Student: The target is a tail protein, or possibly one domain of it: MTPEGLKFISKALKPLVNYHFLYYKTDKVEYPYWVGEYLENEYSAETNYQETTFILTGVTRGSYLELEKQKEIIKKALKDKRAILPSGTGIAVYFDYSMPIRVDDIELQKIQINLTIQEWEV

The starting design is a 70-residue minibinder: GELEREARRLEVLVAENFQAFLASVREVKRLKNSGDGPAYSRAKAELMRTEDALLDAVDRLEAQYRLMAQ

The two are predicted to dock like this:
């Protein structure tokens, strides 16, 4: 995933939710929060594009309904989002699925969101 | 010209900040369950600094590309 792609996602999410990339960065935890991480899926030399699975994990000690509302906000902000970045790189974001995550700590609620991010040279 | 040279400079800056950011991520991961609370806190602060520096460098590069498109 390119640095421009990372910025594109960060700029979309930070105004909307308590978003952190890879690790929650402050010592005081404020719920609900979302942590994003990515996995590189495939590089295609034929199409000069990169595909990335972007995973968002939402965590709260409060209501699951509050977390579900934030999941819907994220989905609306990112589903089918497309742009040509200033470098000329194309980016497209697809919503794959979301699911609740079972946690051993009964006071925690978690939702996972999986996105596909495609980046290609124009 | 001058515009293209600045873009290439900023591309290098972005690449360097991206490597520093990735290194700081690895350090946070290494220290998370180490039992060294102060080191873990310092690593998280460093991750915040490198992420901010990376995103600022990307902002500057993108502004340069927009200028060149005029």
């Amino acid at each position: 995933m390119t640095p421009e792609g990372l910025k594109f996602i960060s700029k979309a999410l930070k105004p909307l939710v308590n978003y952190h990339f890879l690790y929650y960065k402050t010592d005081k935890v404020e719920y609900p929060y979302w942590v994003g991480e990515y996995l590189e899926n495939e590089y295609s030399a034929e199409t000069n594009y990169q595909e990335t699975t972007f995973i968002l994990t939402g965590v709260t000690r409060g209501s699951y309904l509050e977390l579900e509302k934030q999941k819907e906000i994220i989905k609306k902000a990112l589903k089918d989002k497309r742009a040509i970045l200033p470098s000329g790189t194309g980016i497209a974001v697809y919503f794959d699925y979301s699911m609740p995550i079972r946690v051993d700590d009964i006071e925690l609620q978690k939702i996972q969101i999986n996105l596909t991010i495609q980046e290609w040279e124009v | 010209g001058e515009l293209e040279r600045e873009a290439r400079r900023l591309e290098v800056l972005v690449a360097e900040n991206f490597q520093a950011f990735l290194a700081s991520v690895r350090e946070v991961k290494r220290l998370k369950n180490s039992g060294d609370g102060p080191a873990y806190s310092r690593a998280k602060a460093e991750l915040m600094r490198t992420e901010d520096a990376l995103l600022d460098a990307v902002d500057r590069l993108e502004a340069q590309y927009r200028l060149m498109a005029q």

Where does it sit on the target?

Tutor: Its two helices cover a target helix bearing P3, E4, L6 and K7, a strand and loop running from F21 to K25, and a loop containing P86 and S87. Every structure and binding outcome here is computed, not measured.

Student: Taking that design as the baseline, might the E62N variant be expected to bind more poorly?

Tutor: Yes, far poorer binding is expected. On binder helix 2, E62 rests against target E4, K7 and P86 and forms a salt bridge with K7. Asparagine is shorter and neutral, so losing that bridge is a likely cause, though the variant cannot be placed reliably.

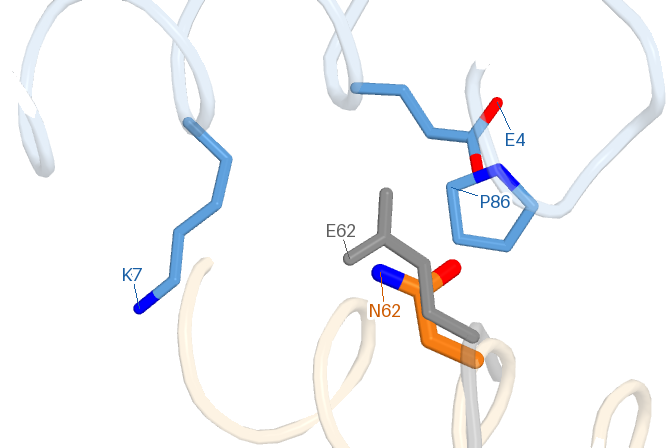
E62N beside target E4, K7 and P86, with the old side chain gray, the new one orange and target residues blue. These views use one predicted model apiece and draw its polar contacts as dashes; a bond that most other predictions lack is treated as absent in the text.

Student: Judge the E62R variant: does binding drop?

Tutor: Yes, predicted binding drops sharply, with no dependable bound arrangement. Arginine removes the like-charge pairing with target E4 but brings a positive charge toward K7, suggesting that complementing K7 matters more.

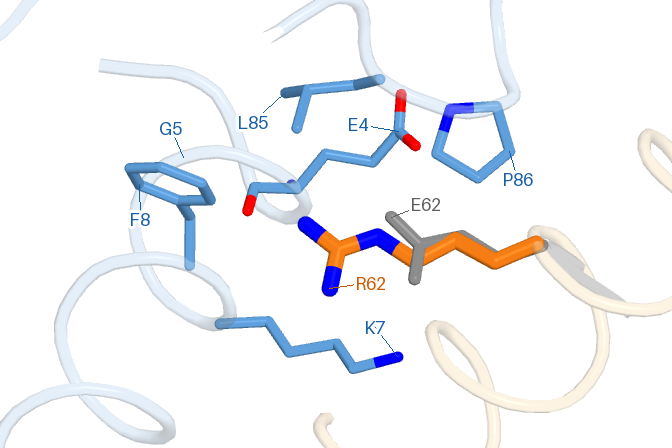
E62R laid onto the baseline pose, with target E4, G5, K7, F8, L85 and P86.

Student: Is Y65I likely to gain or lose affinity?

Tutor: Likely to lose it. Near the end of helix 2, isoleucine still meets target P86 and S87, but binder E62 stops packing against E4, and R66 leaves P86. The broad aromatic ring may seat this end better than a branched side chain.

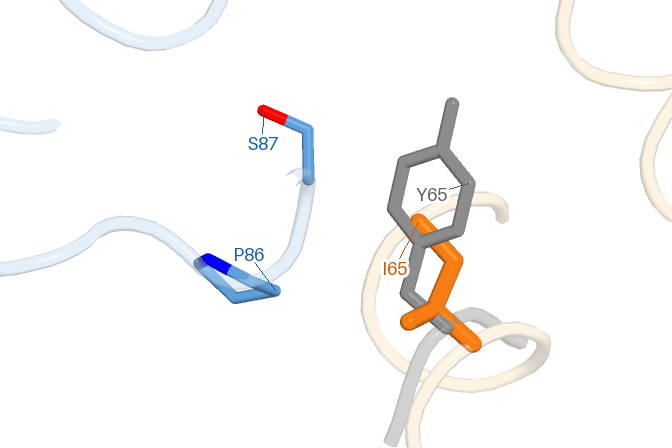
Y65I with target P86 and S87.

Student: In terms of binding, is R66M an improvement or a regression?

Tutor: Neither; it is predicted to perform on par, so the baseline stays. Both side chains lie against target P86, which suggests this helix 2 contact needs no positive charge.

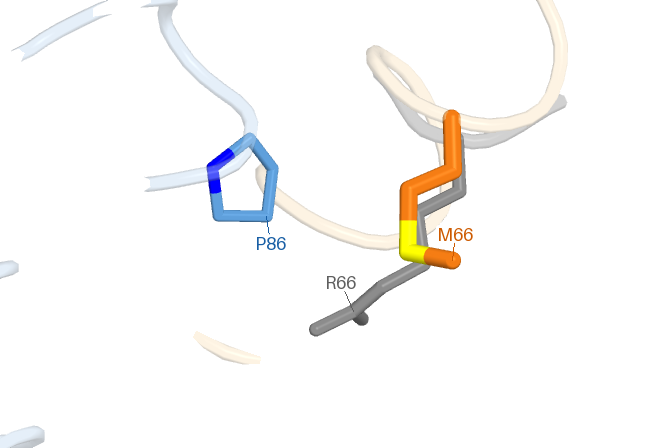
R66M with target P86.

Student: Does K44V disrupt association with the target?

Tutor: No, modelled association is strongly promoted, and this becomes the baseline. This helix 2 position trades a salt bridge with target D27 for packing against Y23. Binder V28 and L47 shift from target Y23 and K25, respectively, onto L22, and binder F21 replaces F18 against target L6. A compact nonpolar group against the tyrosine ring may let the whole face settle better.

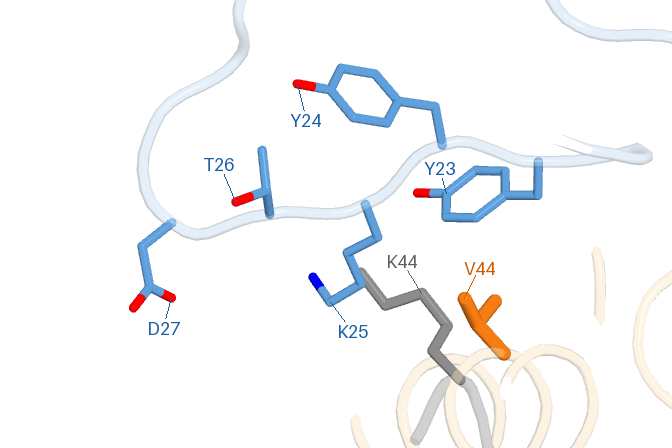
K44V with target Y23, Y24, K25, T26 and D27.

Student: Compare K29N with the baseline: which binds more tightly?

Tutor: The baseline, by a wide predicted margin. K29, on binder helix 1, only grazes target L22 and E37, while asparagine keeps no consistent contact. Lysine's reach or charge may matter, though such light contacts hardly explain so large a loss.

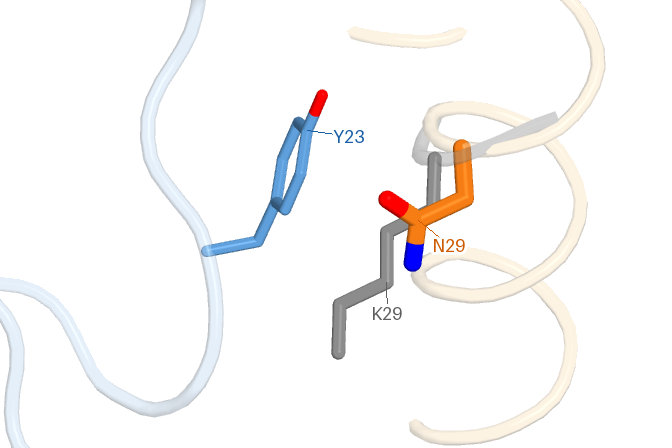
K29N with target Y23, the old binder laid onto the new pose.

Student: Might K29A be expected to bind more poorly?

Tutor: Yes, much poorer binding is expected. Alanine merely brushes target Y23, and binder V28 and L47 both lose target L22. A long, positive side chain at 29 may help hold the neighbouring hydrophobic patch in place.

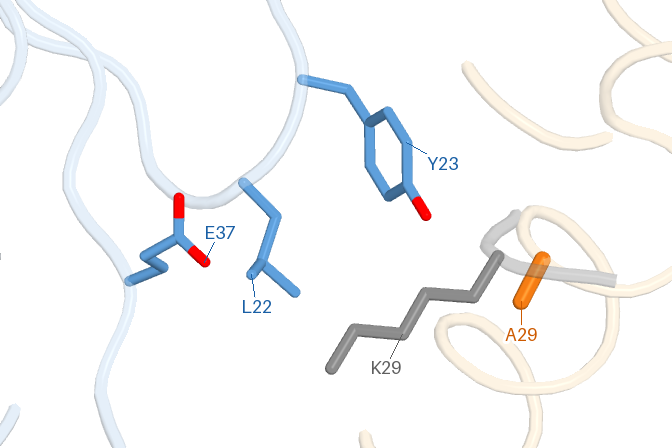
K29A with target L22, Y23 and E37.

Student: Judge L22Q, at the binder's own L22: does binding drop?

Tutor: No, it is predicted to climb, making L22Q/K44V the baseline. Leucine and glutamine both just skim target Y38 from helix 1, so the contacts don't explain the gain. A polar group may suit this edge of the interface.

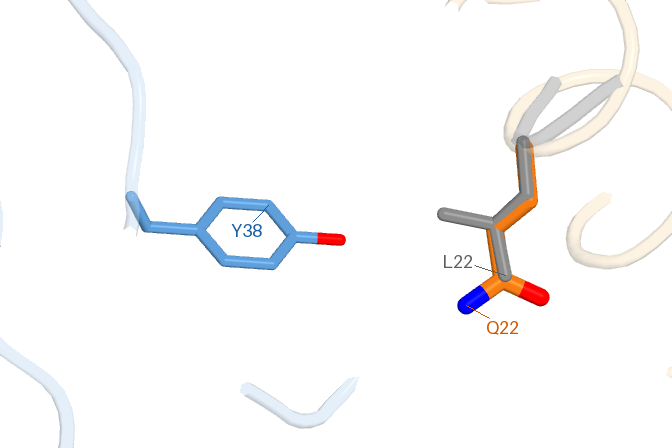
Binder L22Q with target Y38.

Student: Assess whether D59N is likely to gain or lose affinity.

Tutor: Likely to lose a great deal, and its placement becomes uncertain. In the baseline, D59 on helix 2 lies against target K7 and forms salt bridges with K7 and K11. Asparagine is about the same size but neutral, which points to the charge.

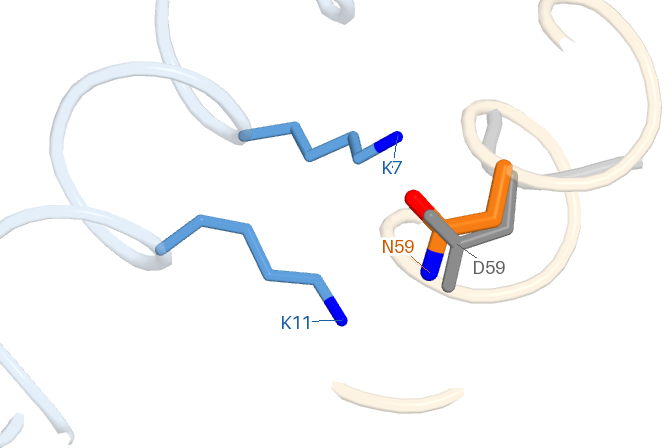
D59N laid onto the baseline pose, with target K7 and K11.

Student: Is E62H an improvement or a regression in binding?

Tutor: A predicted regression. Histidine hydrogen-bonds to target E4 and still meets P86, but gives up K7. Binder D59 also loses its packing against K7, and R66 against P86, while L54 gains target P3. The new contacts apparently cannot replace glutamate's salt bridge.

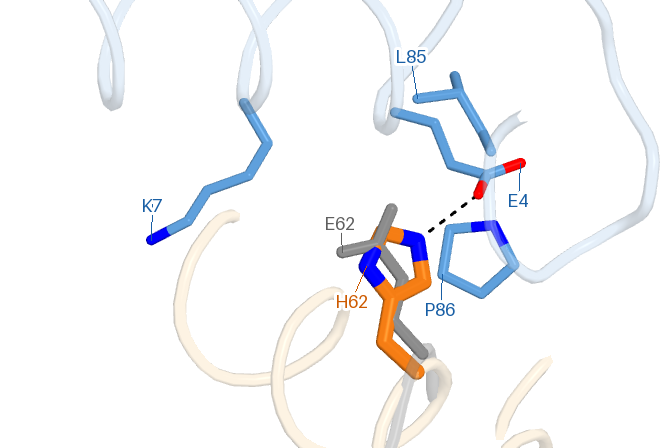
E62H with target E4, K7, L85 and P86.

Student: Does L54I disrupt association?

Tutor: No, computed association is essentially unaffected, and the mutation is not kept. L54 on helix 2 only just reaches target P3 and L6. Isoleucine sits more firmly against P3, and binder L55 picks up L6, without evident benefit.

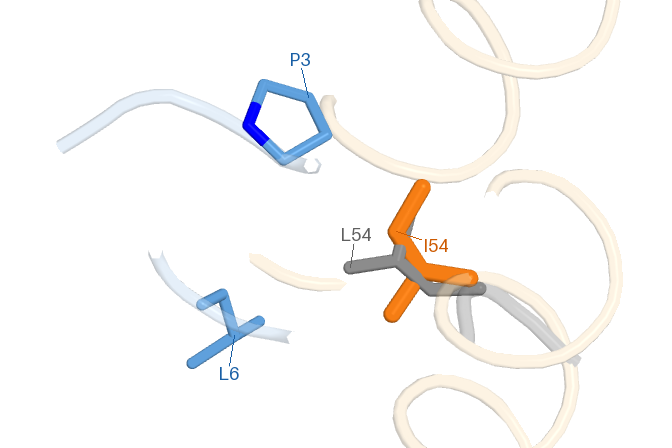
L54I with target P3 and L6.

Student: Compare Y40F with the baseline: which binds more tightly?

Tutor: The Y40F variant is predicted to, so the baseline becomes L22Q/Y40F/K44V. Either ring, on helix 2, leans against target Y23, leaving no contact change to explain the gain. Removing the hydroxyl may make the ring easier to bury.

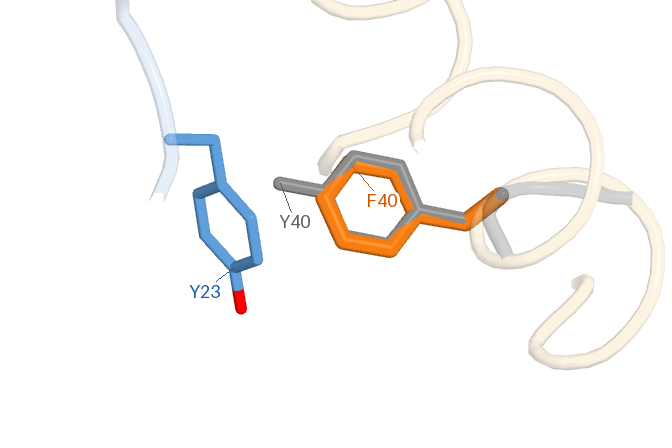
Y40F with target Y23.

Student: Might E51R be expected to bind more poorly?

Tutor: Yes, far poorer binding is expected, with no trustworthy placement. E51 on helix 2 only brushes target S10 and F21 in the baseline, but in the starting design it forms salt bridges with target K14 and K25. Those lysines may repel arginine.

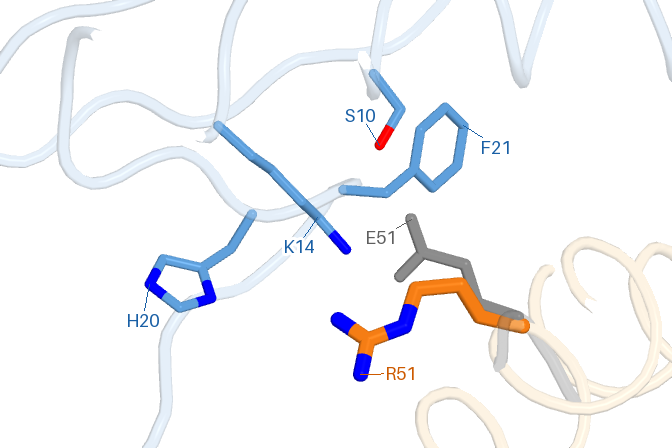
E51R laid onto the baseline pose, with target S10, K14, H20 and F21.

Student: Judge E51D: does binding drop?

Tutor: Yes, it drops steeply in the prediction, again without a reliable complex. Aspartate keeps the charge but is one carbon shorter, so reach may matter too. The baseline's faint contacts don't account for this sensitivity.

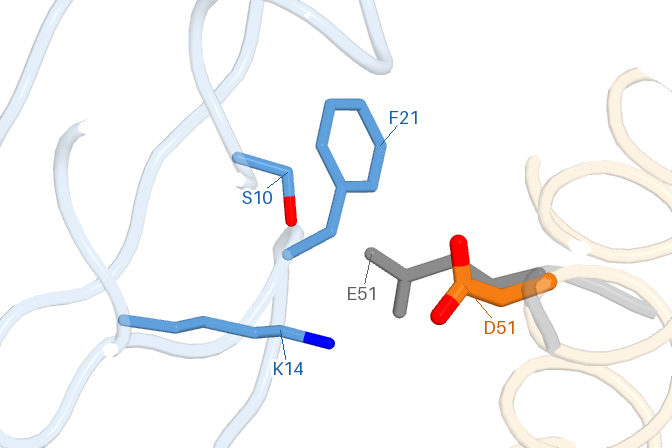
E51D laid onto the baseline pose, with target S10, K14 and F21.

Student: Is K29R likely to gain or lose affinity?

Tutor: Likely neither; predicted affinity holds, and lysine stays. K29 now rests against target L22. Arginine keeps that contact and adds a salt bridge with E37, to no clear advantage. Unlike asparagine and alanine, it preserves length and charge, which may be why it is tolerated.

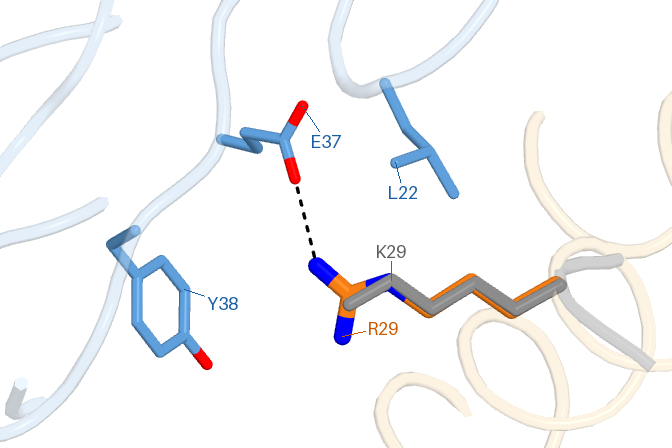
K29R with target L22, E37 and Y38.

Student: In terms of binding, is L54D an improvement or a regression?

Tutor: A large predicted regression, with no well-defined bound arrangement. Leucine lies at the fringe of target P3 and L6, both nonpolar. Isoleucine is accepted there, whereas aspartate would probably shed water without finding a partner for its charge.

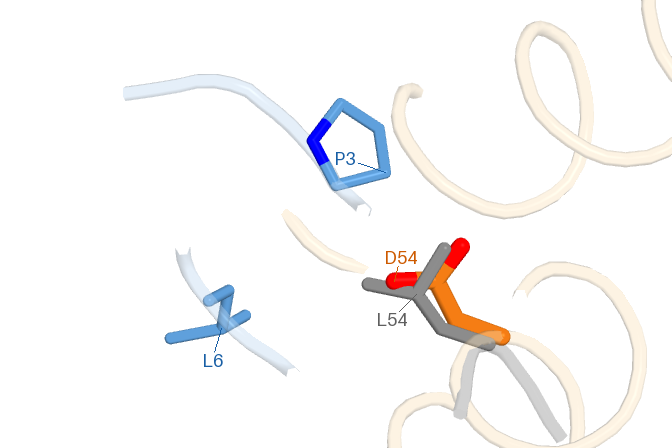
L54D laid onto the baseline pose, with target P3 and L6.

Student: Which design is best overall?

Tutor: L22Q/Y40F/K44V, which has a confidently modelled interface and is predicted to bind far better than the start: GELEREARRLEVLVAENFQAFQASVREVKRLKNSGDGPAFSRAVAELMRTEDALLDAVDRLEAQYRLMAQ

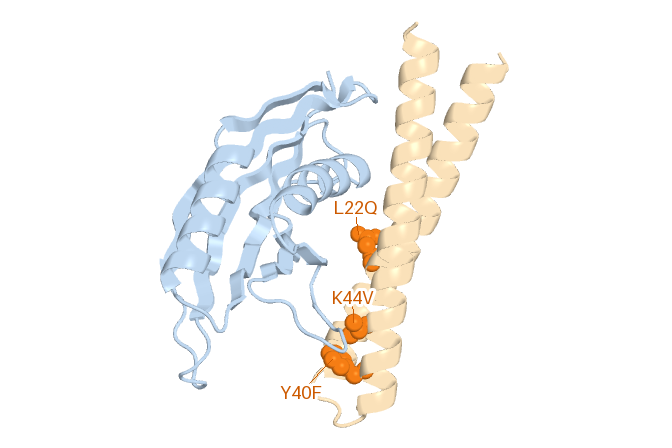
The final complex, with the target pale blue, the binder pale orange and side chains that differ from the start as orange spheres.

Student: What does this target want from a binder?

Tutor: The predictions favor nonpolar packing around target L22 and Y23, and negative charge facing target K7. On the binder, that means valine at 44 and phenylalanine at 40 against Y23, with D59 and E62 paired to K7. They also favor glutamate at 51, lysine or arginine at 29, leucine or isoleucine at 54, glutamine at 22, and tyrosine at 65 against target P86. Position 66 accepts arginine or methionine. Binder V14, F18, F21, V25, V28, L47, L55 and V58 supply further hydrophobic contacts, though no variant tests them.

The predictions argue against removing the charge at 59 or 62, shortening 29, shortening or reversing the charge of E51, putting aspartate at 54, and trading the ring at 65 for isoleucine.